Side-chain substitutions in a minibinder against UPF0102 protein H0W16_04195

The target is UPF0102 protein H0W16_04195, from Actinomycetota: MNHGERAAARHYRLRGYRIVGANVRAGGHELDLVVRRGRRLVFVEVKERARDGFGGAAGAVDREKRRRVRRAAASWMQANPESAELEIGFEVAAITDGRLERLAFDMLEE

The starting design is a 94-residue minibinder: SFRRKADNHLTKAMILFSLNGFEKEWEPFRKKIKKVRALKGEEEFLSESIEILKELRDFLKENVPENKYAQVLIKAIEKSIEEFKEERERVRAA

Co-folded model of the target and the binder:
């Protein structure tokens, strides 16, 4: 895991999540983090930007990235079929100037 | 909330369709989902969601009955259909 991914992992652990996957190859894409808290399962993309970086961390996940994340999550969930019972979520862990912001994104928006 | 539950079932189903080569069969569901998510009335939302969930359940049973992920999802969908029906009755009685 890179520095940003370790920071994101710590952020989720402090909030009661367990890391159930890190840098997992699935569906032709790498999932940065898969985290779980109770019956909630979250697929996390880590996005790190330099201080005063262009546009900050607020950018929406574009359509191509959502498609790749969707396929990777599909492959992971099919290999872990009990996950069909869980409440799933998709988040960007956006790190700007050392600060982490969690931004949810919606897979049904297309 | 019921909106969140519906979204989660639909997202999980979309994922399964994509992985199993049912992208074309998903397109009619996508159109219905967009319409239902835009509904403002709670009774209309519940009624239309029940219909989509039933269609989705039936598609999964017909096309991927041996898929372990689909089997688990079907059970969760059936439970939610009953919960949505109960909530619809509460809304109608209000």
């Amino acid at each position: 895991m890179n520095h940003g991914e370790r920071a994101a992992a710590r952020h989720y652990r402090l909030r009661g999540y367990r890391i159930v996957g890190a840098n997992v190859r699935a569906g032709g894409h790498e999932l940065d983090l898969v985290v779980r808290r109770g019956r909630r399962l979250v697929f996390v993309e880590v996005k790190e930007r330099a201080r005063d970086g262009f546009g900050g961390a607020a950018g929406a996940v574009d359509r191509e990235k959502r498609r790749r994340v969707r396929r990777a999550a599909a492959s992971w969930m099919q290999a872990n079929p009990e996950s069909a019972e869980l409440e799933i979520g998709f988040e960007v862990a956006a790190i700007t100037d050392g600060r982490l912001e969690r931004l949810a994104f919606d897979m049904l928006e297309e | 909330s019921f909106r969140r539950k519906a979204d989660n079932h639909l997202t999980k189903a979309m994922i399964l369709f994509s992985l199993n080569g049912f992208e074309k069969e998903w397109e009619p569901f996508r159109k219905k989902i967009k319409k239902v998510r835009a509904l403002k009335g709670e009774e209309e939302f519940l009624s239309e969601s029940i219909e989509i969930l039933k269609e989705l359940r039936d598609f999964l049973k017909e096309n991927v009955p041996e898929n372990k992920y689909a089997q688990v999802l079907i059970k969760a969908i059936e439970k939610s259909i009953e919960e949505f029906k109960e909530e619809r009755e509460r809304v109608r009685a209000a």

The site spans a largely helical stretch of the target from R70 to E85, strand residues including E87, I88 and F90, and the tail from D106 to E110. It mixes nonpolar surface with many acidic side chains, and the binder meets it with helices 1, 2 and 4. All structures and outcomes here are computed rather than measured.

Each candidate carries substitutions in the binder and is compared with the parent sequence, the best design so far. Only a favored candidate passes its substitutions on.

1. Problem: What does reversing a charge in helix 2 with R30E do? Solution: The calculation favors it, and it joins the parent sequence. R30 forms a salt bridge with target E110, whereas glutamate only grazes that residue. Binder I15 also gains contact with target M77, but the contacts do not readily explain why giving up a charge pair helps.

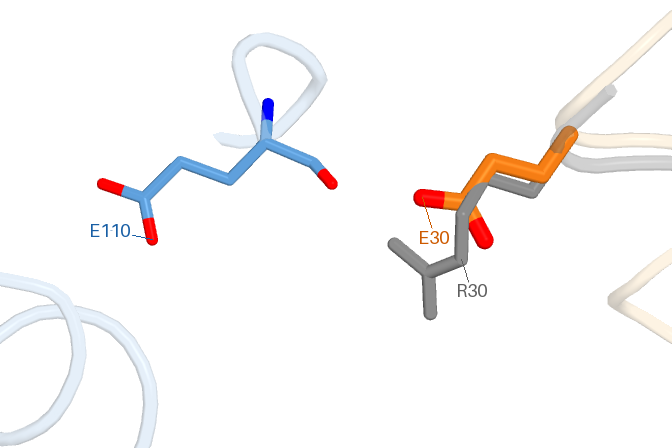
R30E beside target E110, with the old side chain in gray, the new one in orange and target residues in blue. Throughout, dashed lines are the polar contacts of just the one model drawn; the text goes by what most predictions agree on, which may be fewer bonds.

2. Problem: Can an isomer stand in for leucine in helix 4, as in L73I? Solution: This candidate is disfavored. Leucine brushes target A84, while isoleucine has no lasting contact, and binder R4 and T11 lose packing against the target. Branching closer to the backbone may disturb how the helices sit together.

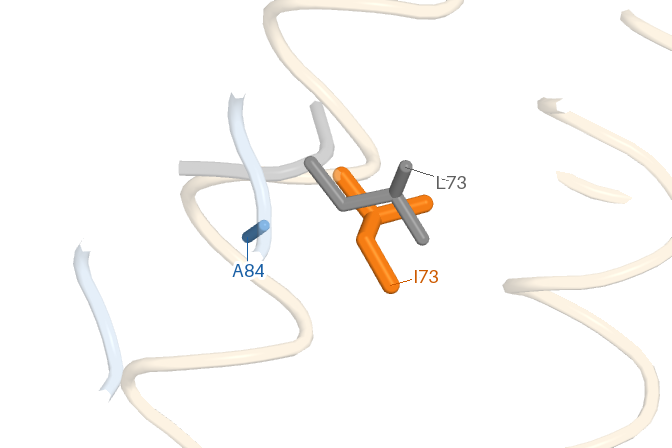
L73I with target A84.

3. Problem: How do K68E and V72H fare together in helix 4? Solution: The calculation has no clear preference. Position 68 rests on target P81 with either charge. Histidine trades valine's packing on target A84 and E85 for contact with P81 and a hydrogen bond to E85, which also pairs with binder K75. The gains and losses may cancel.

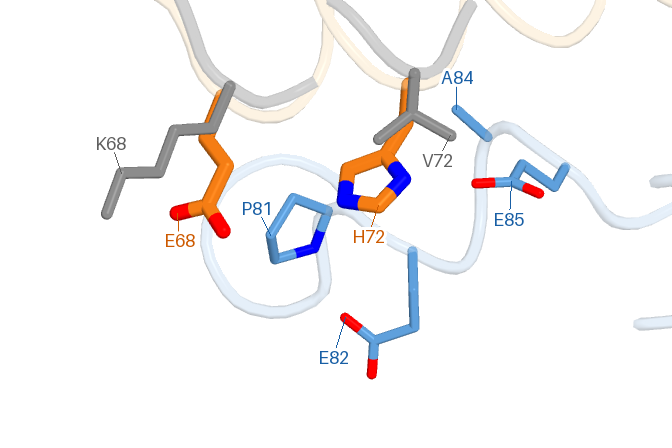
K68E and V72H with target P81, E82, A84 and E85.

4. Problem: What follows from shortening polar side chains in helix 1 with N8S and K12Q? Solution: The pair is favored and carried forward. Serine keeps the hydrogen bond to the backbone of target I88, and glutamine keeps those to A84 and L86. Binder T11 now reaches target I88, and binder R4 meets target R40. Shorter side chains may let the helix settle closer, though neither substitution can be credited alone.

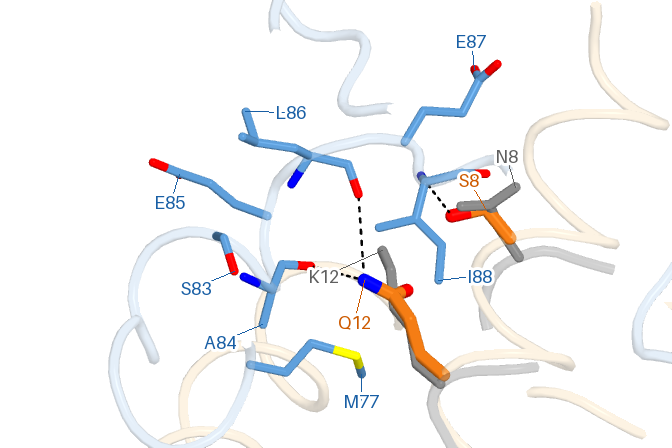
N8S and K12Q with target M77 and residues S83 to I88.

5. Problem: Does helix 1 prefer a ring to an acid, as in D7F? Solution: The prediction is essentially unchanged. Both side chains lie against target L108. That leucine gains contact with binder M14 and I33 but loses R37, suggesting that packing is merely redistributed.

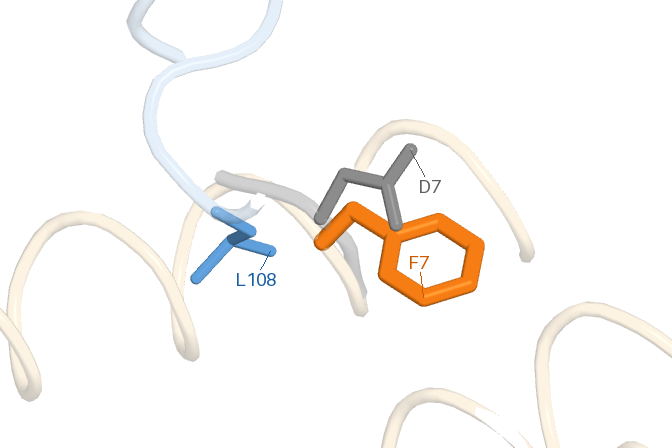
D7F beside target L108.

6. Problem: What happens with Y69F and L73H in helix 4? Solution: The calculation disfavors the combination. Phenylalanine keeps tyrosine's contacts with target M77, P81 and A84, and position 73 still only skims A84. However, binder Q12 loses its hydrogen bond to target A84, binder I15 leaves target M77, and binder K79 nears the like-charged target R39. The cost may lie in these indirect shifts.

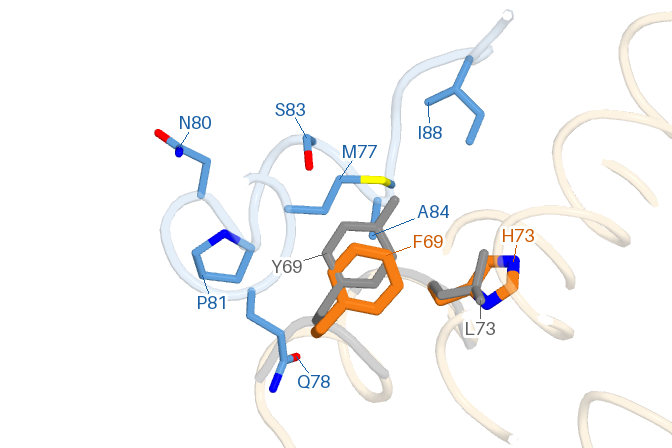
Y69F and L73H with target residues including M77, P81 and A84.

7. Problem: Does the conservative K5R matter in helix 1? Solution: It is neither favored nor disfavored. Both positive side chains make only glancing contact with target E87, and neither forms a salt bridge with it.

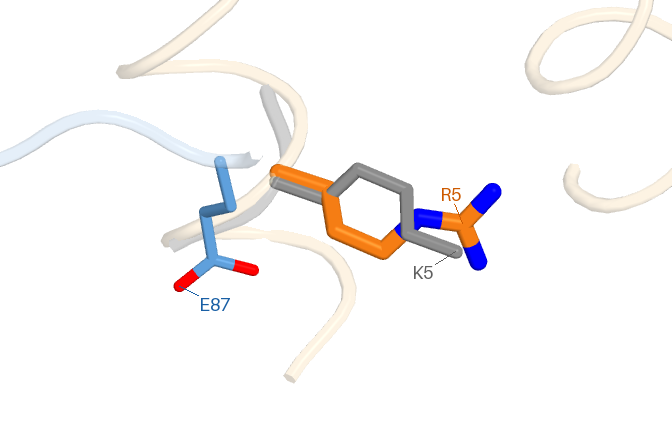
K5R near target E87.

8. Problem: What does removing a helix 4 ring with Y69L do? Solution: The candidate comes out level with the parent sequence. Leucine covers target M77, P81 and A84 as tyrosine does, so nonpolar bulk appears sufficient here.

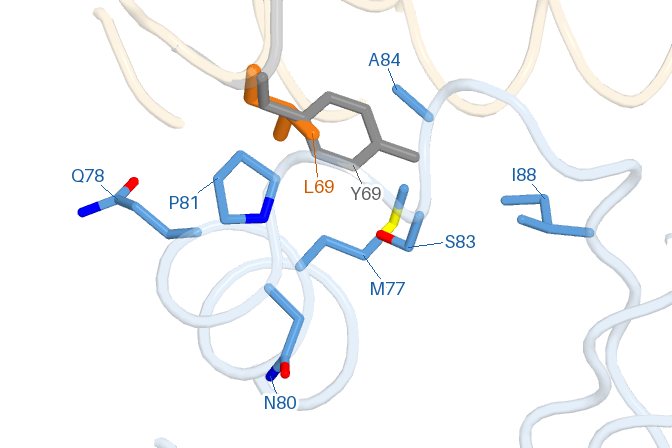
Y69L with target residues including M77, P81 and A84.

9. Problem: How does a larger hydrophobic residue, I15F, fare in helix 1? Solution: It is favored by the calculation and enters the parent sequence. Isoleucine touches target R70, A74 and M77, and phenylalanine extends that reach to A73, I88 and F90. The ring probably fills nonpolar space between the target's helix and strand, outweighing the loss of binder Q12's hydrogen bond to target A84.

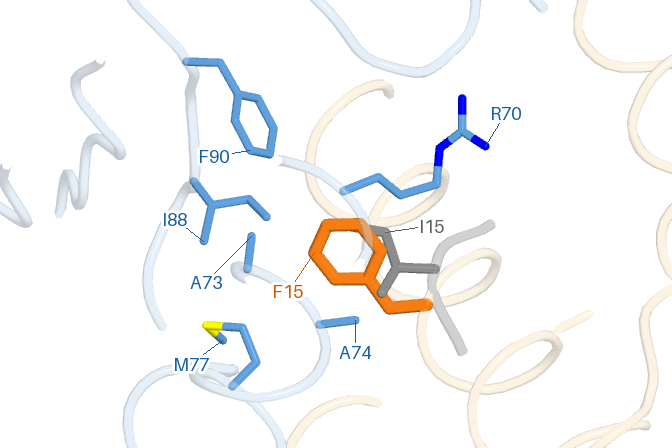
I15F among target R70, A73, A74, M77, I88 and F90.

10. Problem: What about enlarging another helix 1 residue with S8Y? Solution: The calculation strongly disfavors it. Tyrosine still touches target E87 but lacks serine's hydrogen bond to the I88 backbone, and binder R4 loses its salt bridge to target E87. Both residues have a hydroxyl, but tyrosine's presumably sits too far out to serve.

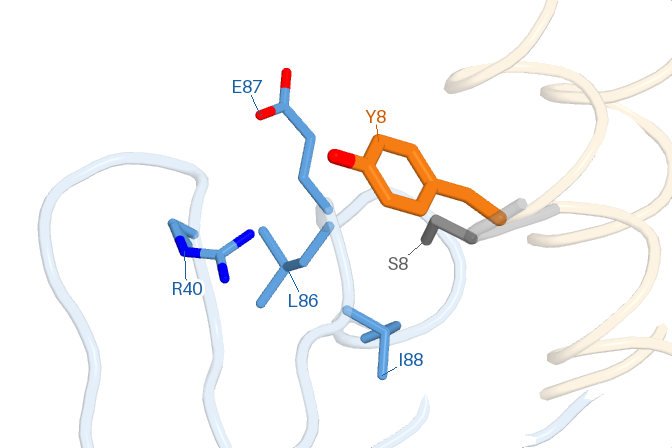
S8Y with target R40, L86, E87 and I88.

11. Problem: What does adding a positive charge to helix 4 with V72K do? Solution: Predicted binding stays about the same. Lysine forms a salt bridge with target E82 but gives up valine's packing on A84 and E85, apparently an even exchange.

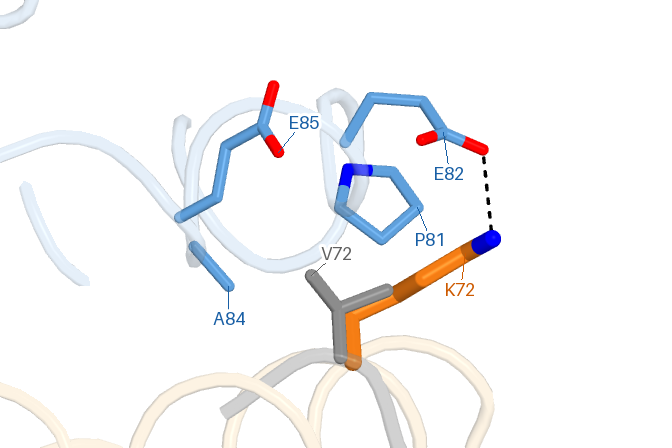
V72K with target P81, E82, A84 and E85.

12. Problem: How does helix 4 respond to the acidic pair K68E and A76D? Solution: The calculation is indifferent. Position 68 stays on target P81, and aspartate meets target E85 more fully than alanine does, while binder V72 loses target E82. Added contact between like charges probably offers little.

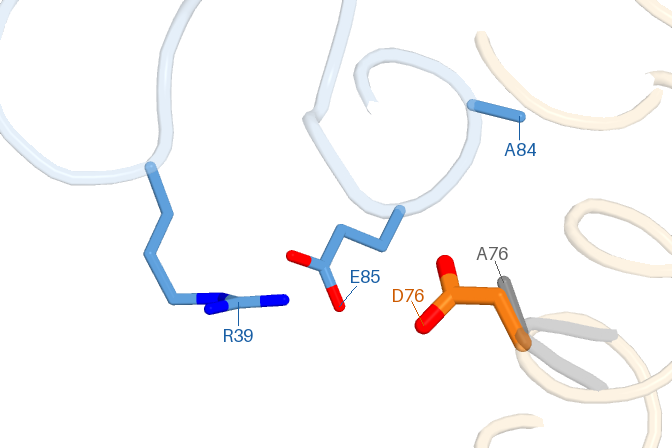
A76D with target R39, A84 and E85.

13. Problem: What if a negative charge moves along helix 1 through D7N and Q12D? Solution: This candidate is heavily disfavored. In the parent sequence, D7 lies against target L108 and Q12 against target I88, but the variant cannot be placed reliably on the target, so its contacts are unknown. A short acid at position 12 might suit the nearby backbone carbonyls poorly, though the effects of the substitutions are not separated.

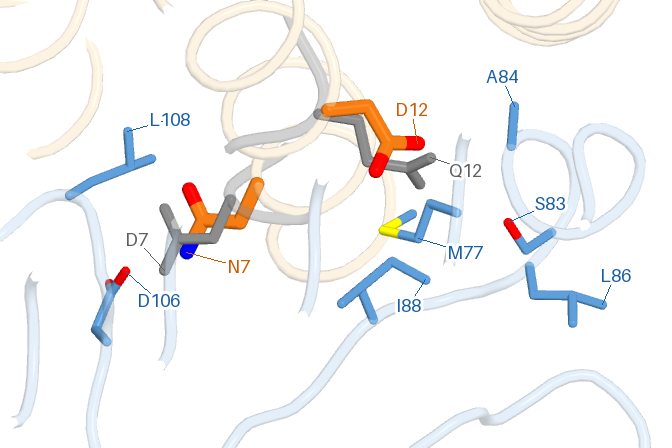
D7N and Q12D with target residues including A84, L86, I88 and L108.

14. Problem: How does a flexible chain compare with the helix 1 ring in F15M? Solution: Neither is clearly favored. Methionine retains target R70, A73 and A74 while losing M77, I88 and F90, and binder Q12 regains its hydrogen bond to target A84. That bond may offset the smaller footprint.

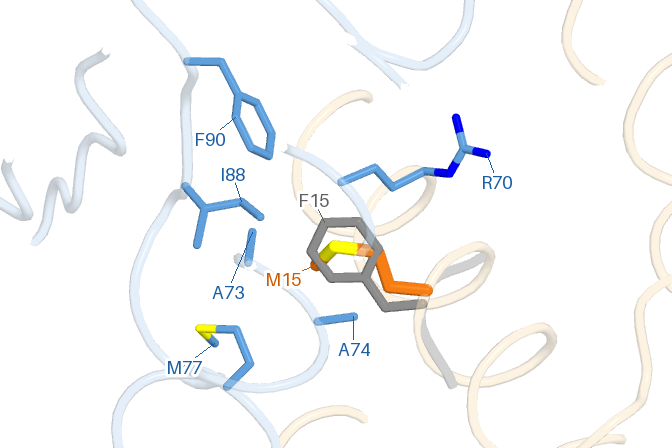
F15M among target R70, A73, A74, M77, I88 and F90.

15. Problem: What does a bulky aromatic do in helix 2, as in E30W? Solution: The computed result hardly moves. Glutamate lies against target E110, whereas tryptophan leans on L108 and E109. The target's tail seems able to accommodate either.

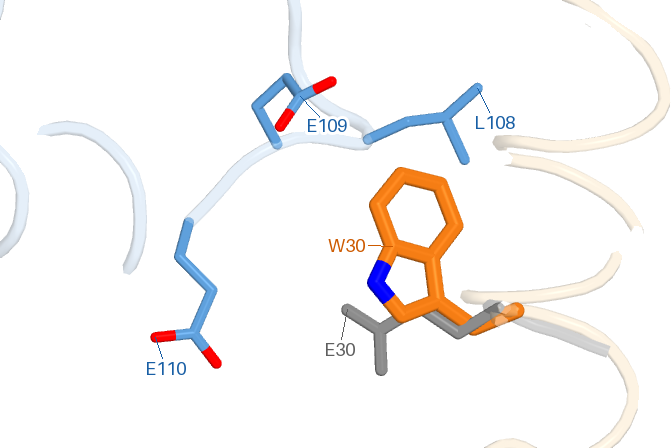
E30W with target L108, E109 and E110.

16. Problem: What comes of combining R4E in helix 1 with R37K in helix 2? Solution: The calculation rates it on a par with the parent sequence. Position 4 loses its salt bridge and now faces target E87 with a like charge, but it escapes the positive target R40, which may compensate. Lysine at 37 preserves the salt bridge to target D106, though not the contact with L108.

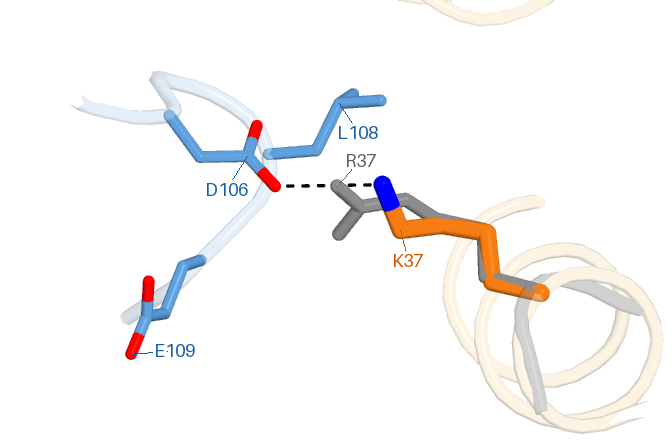
R37K with target D106, L108 and E109.

17. Problem: Do K5T in helix 1 and Y69F in helix 4 shift the balance? Solution: The pair is neither favored nor disfavored. Threonine, like lysine, scarcely reaches target E87, and phenylalanine keeps tyrosine's contacts with target M77, Q78 and A84. This hints that L73H is the liability in candidate 6, although the parent sequences differ.

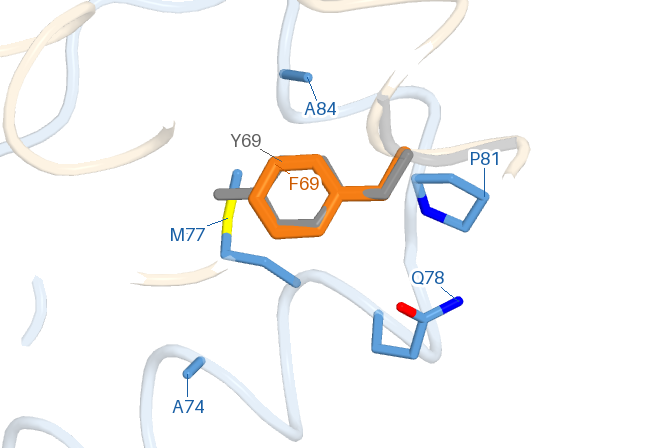
Y69F with target A74, M77, Q78, P81 and A84.

The best design overall is candidate 9, which carries N8S, K12Q, I15F and R30E and is strongly favored over the start by the calculation: SFRRKADSHLTQAMFLFSLNGFEKEWEPFEKKIKKVRALKGEEEFLSESIEILKELRDFLKENVPENKYAQVLIKAIEKSIEEFKEERERVRAA

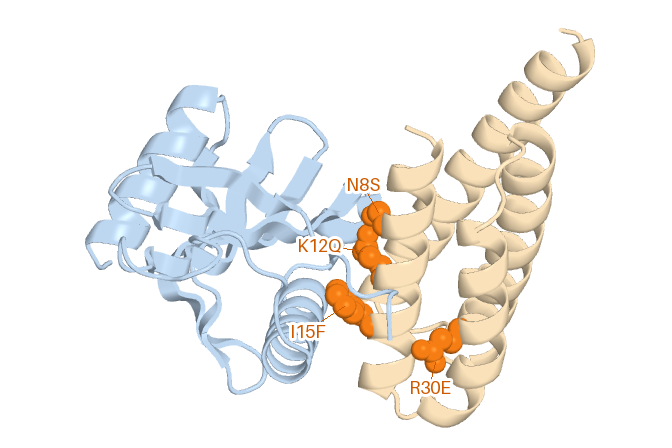
The final complex, with the target in pale blue, the binder in pale orange and side chains that differ from the start as orange spheres.

The predictions favor an interface built around binder helix 1. Position 15 suits a long or aromatic hydrophobic side chain against target R70, A73 and A74: phenylalanine also reaches I88 and F90, although methionine does about as well. A small hydrogen-bonding residue at binder position 8, directed at the backbone of target I88, is favored together with a neutral glutamine at 12. Binder L10, T11, M14 and L19 supply further modelled packing, but are never varied.

Around this core, binder position 69 accepts tyrosine, phenylalanine or leucine against target M77 and A84, and either arginine or lysine at 37 pairs with target D106. Binder position 30 does better with glutamate than arginine, with tryptophan comparable to glutamate. New salt bridges from helix 4 bring no clear predicted gain, despite the acidic surface. The predictions argue against a bulky residue at binder position 8, against combining D7N with Q12D, and against replacing L73, which seems to matter even though it hardly meets the target.